The target was a PqqD family protein from Gammaproteobacteria incertae sedis, possibly a single domain of it.

Target sequence: MKMDLDKTKYFFRIVPFNAEGEQISVIDVLENFSANELDAWLGTVVALADGQHTVQELFDHLGGHYEAGPPESFETTLGSVFDRLLEAEVIRLGDEQVELPEYLAVPFNLQERETAIESMVSDGYITQEHLTKH

Starting nanobody, numbered sequentially along the chain: QVQLQESGGGLVQAGGSLRLSCAASGTIHSILYAGWYRQAPGKERELVASIYRKRSTKYADSVKGRFTISRDNAKNTVYLQMNSLKPEDTAVYYCAVLARESRFGYALFTYWGQGTQVTVSS

Computed backbone of the complex, before any changes:
């Protein structure tokens, strides 16, 4: 089912991510911090989901990469990418800019894991119960 | 193209000080995060110090109180002030930067320097 995407909203990650070159992965904190590799379209949106830009700004930015203008399928393709990320709860939309905590803002593979996990627990992002059950 | 250049390494006596610099050139728009990492022969690379945004700093336990990370936004440069150096600080030091490149607007890319040798003699 296709959702109506409000492009005036800001979009932001709600899961940690890895960035190794151009390869973007999302981190499943409930599955022992396993990394799940994303295809290029999904990865691009996740990498750009810093809470500082609207969905429309993203569409304009990516569409601007096409010298002769974006192909006809551009809107549908990118809209579908957003639908999938929203449904999977990888990103969220909001009315205002969002300043992400470091563990969501910086690639997880650049951070010290135990320190990042401590911050997640302290912020209530995950509970100690979630950690001990895995 | 974005290039990172580390400098300031070298040979120093124990108890001495060095200041490492990591200068980002090219089309860098903004730096969100920077880290200094080090790797001694036969060991894994470890995070030494990081700075998130302007002031949120973190340090490895082995360097707390001796090393200070800082940044100069106008110069797109990150520094590591290393005081009270010990022989165990001997390593190749790398900087890594998570930054936006202006040609790509939003995209945050991770850039790594080539490394600078720090040798601390007893």
């Amino acid at each position: 089912m296709k959702m109506d995407l409000d492009k005036t909203k800001y979009f932001f990650r709600i899961v940690p991510f890895n960035a190794e070159g151009e390869q973007i992965s999302v981190i499943d904190v409930l599955e022992n911090f396993s990394a799940n590799e994303l295809d290029a379209w999904l990865g691009t949106v996740v990498a750009l989901a810093d809470g500082q830009h609207t969905v429309q700004e993203l569409f304009d930015h990516l569409g601007g990469h096409y010298e002769a203008g974006p192909p006809e399928s551009f809107e549908t393709t990118l809209g579908s990418v957003f639908d999938r990320l929203l449904e999977a709860e990888v990103i969220r939309l909001g009315d205002e800019q969002v300043e992400l905590p470091e563990y969501l803002a910086v690639p997880f593979n650049l951070q010290e894991r135990e320190t990042a996990i401590e911050s997640m627990v302290s912020d209530g992002y995950i509970t100690q119960e979630h950690l001990t059950k895995h | 193209q974005v290039q990172l250049q580390e400098s300031g390494g070298g040979l120093v006596q124990a108890g001495g000080s060095l200041r490492l610099s990591c200068a980002a050139s090219g089309t860098i728009h903004s730096i969100l995060y920077a880290g200094w990492y080090r790797q001694a022969p036969g060991k894994e690379r470890e995070l030494v110090a990081s700075i998130y945004r302007k002031r949120s700093t973190k340090y490895a336990d082995s360097v707390k109180g001796r090393f200070t990370i800082s940044r100069d936004n106008a110069k797109n440069t990150v520094y590591l002030q290393m005081n009270s150096l010990k022989p165990e600080d001997t390593a190749v030091y790398y900087c890594a930067v998570l930054a936006r490149e202006s040609r790509f607007g939003y995209a945050l890319f991770t850039y790594w320097g080539q490394g600078t040798q720090v040798t601390v003699s007893s």

All structures and outcomes here were computed, and none was checked by experiment.

## Round 1: Y33Q, Y52R

Once Y33Q and Y52R were introduced, the nanobody was predicted to bind far more weakly than the starting design, which remained the reference. Y33 in CDR1 had lain against target V106 and L110, hydrogen bonding to the L110 backbone. Y52 in CDR2 had covered target E102, A105 and V106 and bonded to the backbone of L100. The variant could not be placed reliably, perhaps because flexible polar side chains were poor substitutes for rings on this largely nonpolar patch.

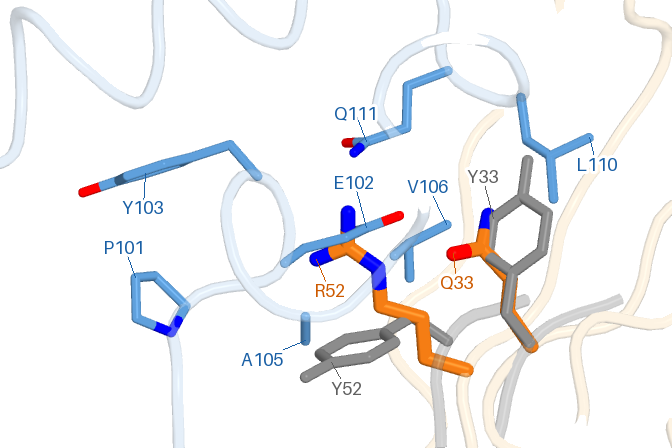
Y52R and Y33Q laid onto the earlier pose near target E102, A105, V106 and L110, with old side chains gray, new ones orange and target residues blue. Here and below, any dashes link polar atoms that lie close in one sampled model; some don't hold up in repeat predictions, and the text doesn't count them.

## Round 2: G105L, Y106D

The G105L/Y106D variant, altered in CDR3, was expected to bind about as well as the reference and was not kept. Y106 had spread across target L48, H53, E57, L58 and H61, whereas aspartate only grazed L48. However, L105 rested against target H61 and H65, where glycine had merely brushed H61. That gain may have offset the lost ring.

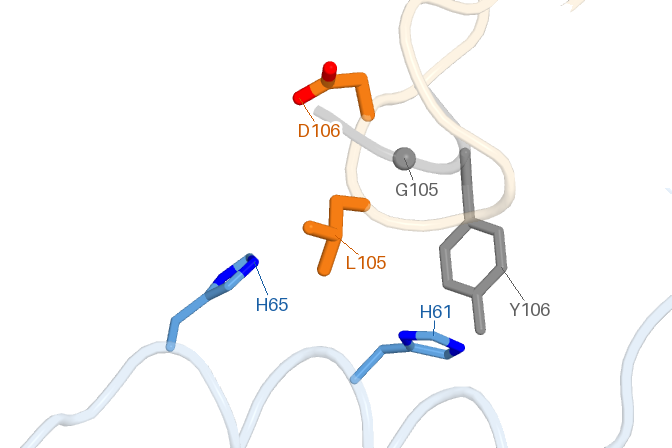
Y106D and G105L near target H61 and H65, with the old binder laid onto the new pose.

## Round 3: Y106I, T110V

Next came Y106I and T110V, both in CDR3. Predicted affinity improved, and this became the reference. I106 retained target L48, H53 and H61 but no longer reached E57 or L58. V110 met target L110 as threonine had, with a methyl replacing the hydroxyl. Both mutations plausibly suited their leucine neighbors, though their contributions could not be separated.

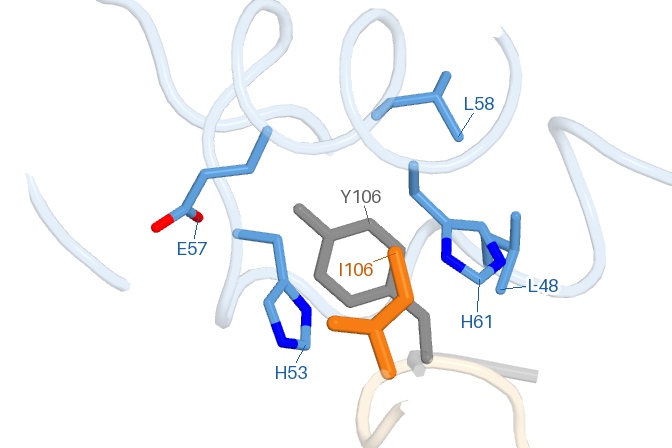
Y106I beside target L48, H53, E57, L58 and H61.

## Round 4: Y33F, A107S

With Y33F and A107S in place, modelled binding was neither tighter nor weaker, and the reference stood. F33 kept the contacts with target V106 and L110 but gave up the backbone hydrogen bond. In CDR3, S107 bonded to target H61, where alanine had only skimmed L48. Either the two changes cancelled or neither mattered much.

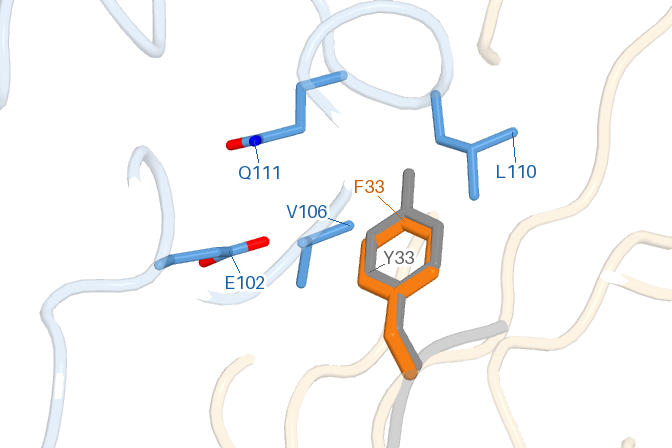
Y33F beside target E102, V106, L110 and Q111.

## Round 5: Y52F, F104L

The Y52F/F104L variant was predicted to bind more tightly than the reference and replaced it. Y52 had by then lost its hydrogen bond, and phenylalanine covered target E102, A105 and V106 just as well. In CDR3, F104 had hardly reached target H61, while L104 settled against it and added a hydrogen bond through its own backbone. Binder R53 also gained a bond to the target L100 backbone. Any of these changes could have contributed.

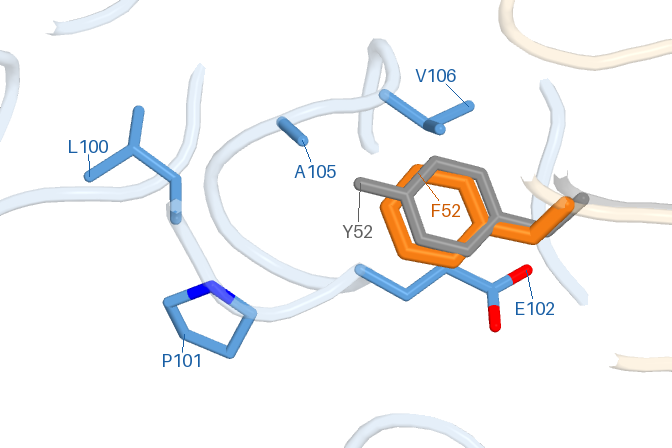
Y52F beside target L100, P101, E102, A105 and V106.

## Round 6: Y33V, S50R, L98W

Y33V, S50R and L98W went in together. Computed affinity fell sharply, and they were discarded. Y33 and CDR3's L98 had flanked target V106, with L98 also touching P107, while S50 in CDR2 had sat at the fringe of target E102. No convincing complex emerged. Shrinking one side chain while enlarging two others may have spoiled the fit, even with an acid nearby for the arginine.

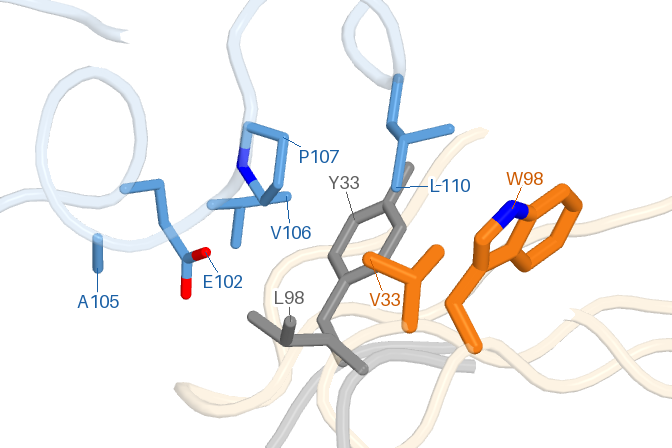
Y33V and L98W near target E102, A105, V106, P107 and L110.

## Round 7: Y33W, I106T

Once Y33W and I106T were made, the nanobody became a weaker binder in the prediction, so neither was kept. W33 held target V106 and L110 and traded the backbone bond for contact and a hydrogen bond with E102. Binder L47 and F52 gained target Q111 and P101, respectively, but framework Y37 and W112 stopped leaning on target L110. T106 kept only target H53, losing L48, L58 and H61, which isoleucine had covered in this reference. Looser packing around the target's leucines probably outweighed the gains.

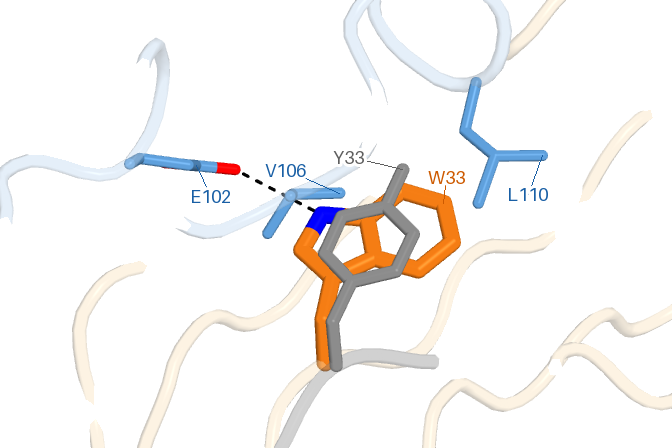
Y33W beside target E102, V106 and L110.

## Round 8: Y33W, R53F, R100H

The Y33W/R53F/R100H variant was expected to bind much less tightly than the reference and was dropped. W33 behaved as before, and binder Y37 again lost its packing against target L110. R53 in CDR2 had formed a salt bridge with target E99 and bonded to the L100 backbone, while R100 in CDR3 had paired with target D50. Neither replacement held any lasting contact, suggesting that these acids favored long, positively charged partners.

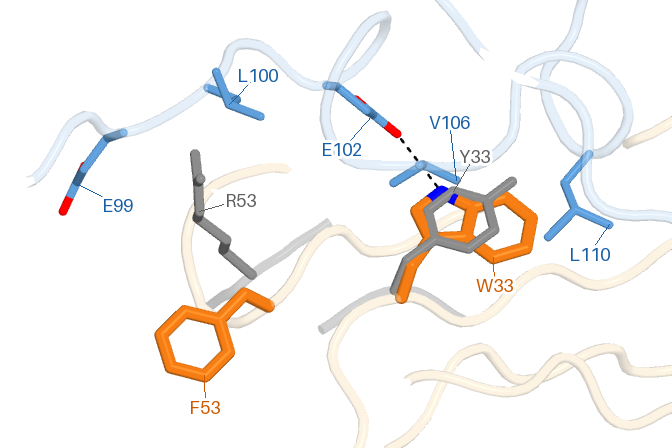
Y33W and R53F near target E99, L100, E102, V106 and L110.

## Round 9: Y33T, L104I

Y33T was paired with L104I. Predicted affinity worsened greatly, leaving the reference unchanged. Y33 had engaged target V106 and L110, and L104 had held target H61, but the variant had no trustworthy binding position. As in rounds 1 and 6, this accompanied removal of the ring at binder position 33, although isoleucine's branching could also have disturbed CDR3.

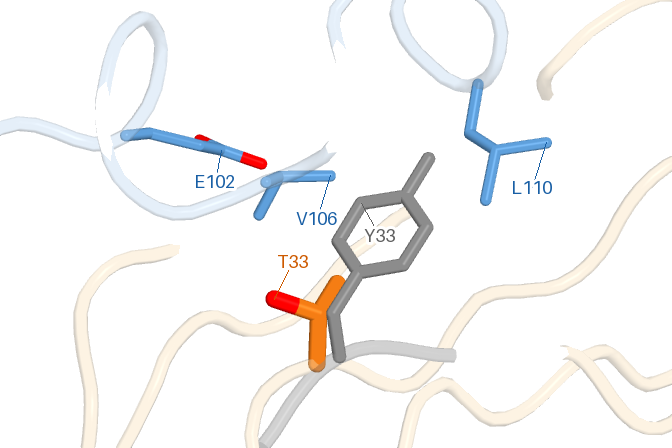
Y33T near target E102, V106 and L110.

## Round 10: F52N, L104Y

After F52N and L104Y were introduced, modelled binding was far weaker, and the pair was set aside. N52 only brushed target E102, abandoning the A105 and V106 surface that phenylalanine had covered. Y104 lost leucine's hold on target H61. Binder Y33 and R53 also lost their hydrogen bonds to the target backbone, so the disruption apparently spread beyond the mutated sites.

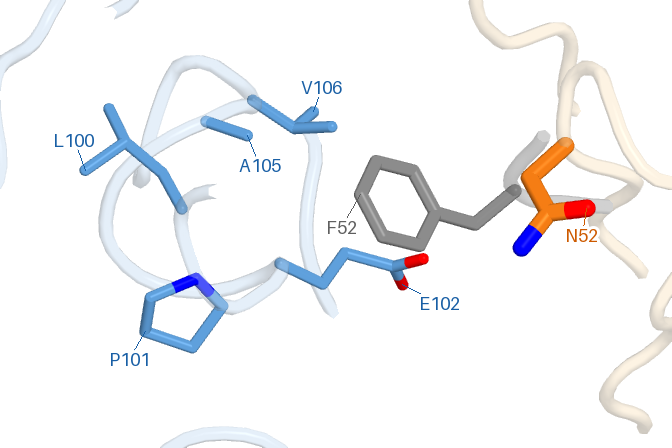
F52N near target L100, P101, E102, A105 and V106.

## Round 11: Y33F, S102P, F109L

The Y33F/S102P/F109L variant was predicted to bind more tightly and became the reference. F33 again kept target V106 and L110 without tyrosine's hydrogen bond, and framework L47 picked up target Q111. CDR3 positions 102 and 109 had no persistent target contact before or after, so the contacts did not readily explain the gain. Proline may have stiffened the loop in a useful shape.

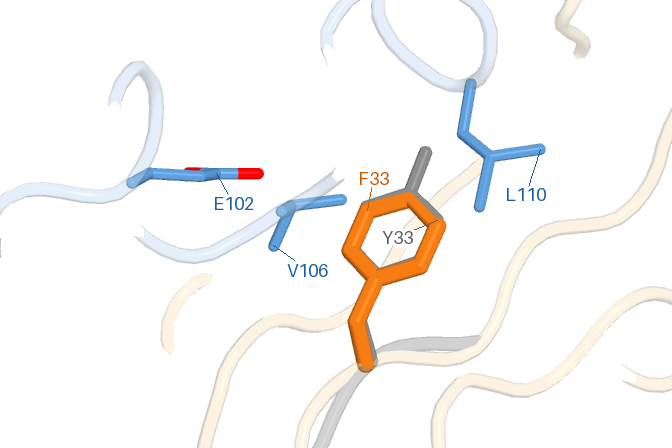
Y33F beside target E102, V106 and L110.

## Round 12: L32R, K58N, G105S

L32R, K58N and G105S were then combined. Expected affinity dropped steeply, and none was retained. K58 in CDR2 had formed a salt bridge with target E102 and lain against T115, but the shorter, neutral asparagine scarcely reached either. In CDR1, R32 exchanged a glancing contact with target A105 for one with E99. S105, like glycine, only grazed target H61. The missing salt bridge was the clearest visible cost.

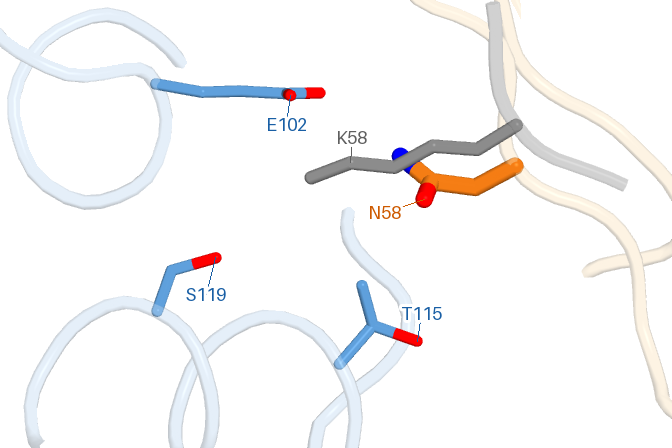
K58N near target E102, T115 and S119.

## Round 13: R53G, L98V

Once R53G and L98V were introduced, predicted binding weakened, so the reference stayed. Glycine lost all of R53's interactions with target E99 and L100, and V98 kept target P107 but fell short of V106. The nanobody shifted: its R100 paired with target E99 and its L32 met target A105, while its I106 left target H53 and H61. The replacement salt bridge apparently could not cover those losses.

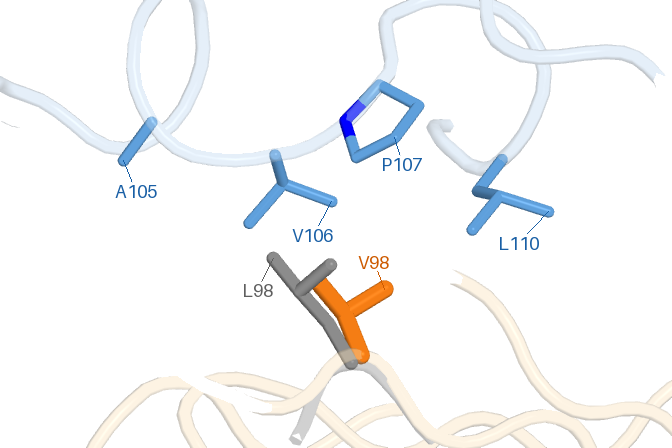
L98V near target A105, V106, P107 and L110.

## Round 14: F52N, I106H

The F52N/I106H variant was expected to bind far less tightly than the reference and was not adopted. F52 had covered target E102, A105 and V106, and I106 had sat among target L48, H53, L58 and H61. With more polar residues at both sites, the predicted placement became unreliable, plausibly because both patches lost nonpolar cover together.

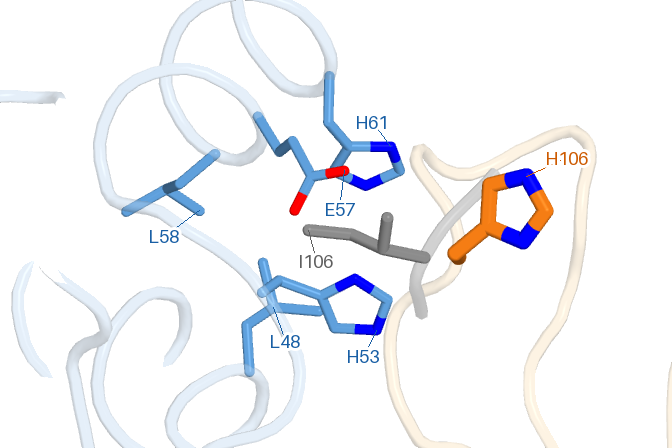
I106H laid onto the earlier pose near target L48, H53, E57, L58 and H61.

## Round 15: L32R, K58N

L32R and K58N returned, this time with binder G105 intact. Computed affinity worsened, and the reference held. R32 formed a salt bridge with target E99 and N58 retained target T115, but the E102 bridge was gone and binder L47 lost target Q111. The decline was milder than in round 12, implicating G105S there. Serine's own contacts did not explain that, and leucine had seemed tolerable at that position in round 2.

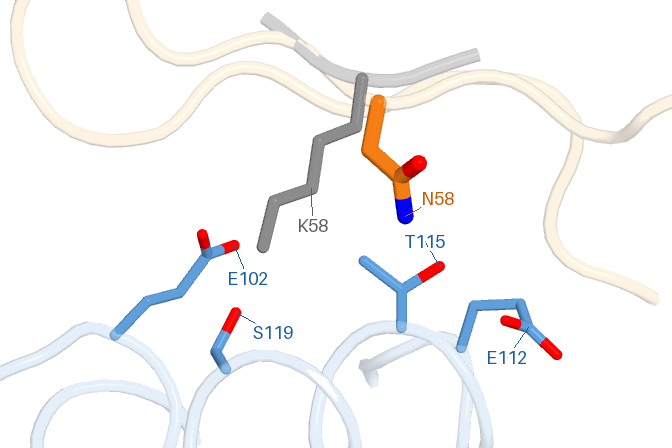
K58N near target E102, E112, T115 and S119.

## What the predictions favored

The best design was the round 11 reference, carrying Y33F, Y52F, S102P, F104L, Y106I, F109L and T110V. Its interface was confidently modelled, and it was predicted to bind far better than the start.

Final sequence: QVQLQESGGGLVQAGGSLRLSCAASGTIHSILFAGWYRQAPGKERELVASIFRKRSTKYADSVKGRFTISRDNAKNTVYLQMNSLKPEDTAVYYCAVLAREPRLGIALLVYWGQGTQVTVSS

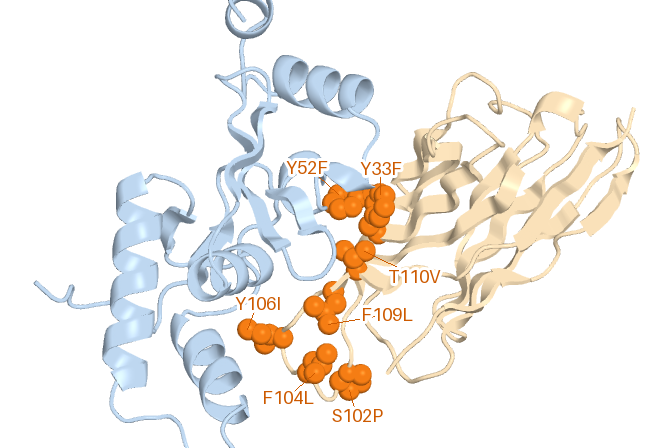
The final complex, with the target pale blue, the binder pale orange and side chains that differ from the start as orange spheres.

The predictions favored nonpolar cover over target A105, V106, P107 and L110. Phenylalanines at binder positions 33 and 52 supplied it, with no apparent need for tyrosine's hydroxyl, supported by L98, V110 and framework Y37 and W112. On the patch around target L48, H53, L58 and H61, the favored designs placed isoleucine at binder position 106, with leucine at 104. Target E99 and E102 were best served by the positive charges of binder R53 and K58. Binder R100's bridge to target D50 was less certain, since the final model showed binder L108 against that acid instead.

Because mutations always came in groups, the cautions apply to combinations. The predictions disfavored those that removed the ring at binder position 33 or 52, put tryptophan at 33, put threonine or histidine at 106, or added serine at 105. They also disfavored giving up binder R53 or K58, even when a new salt bridge formed elsewhere.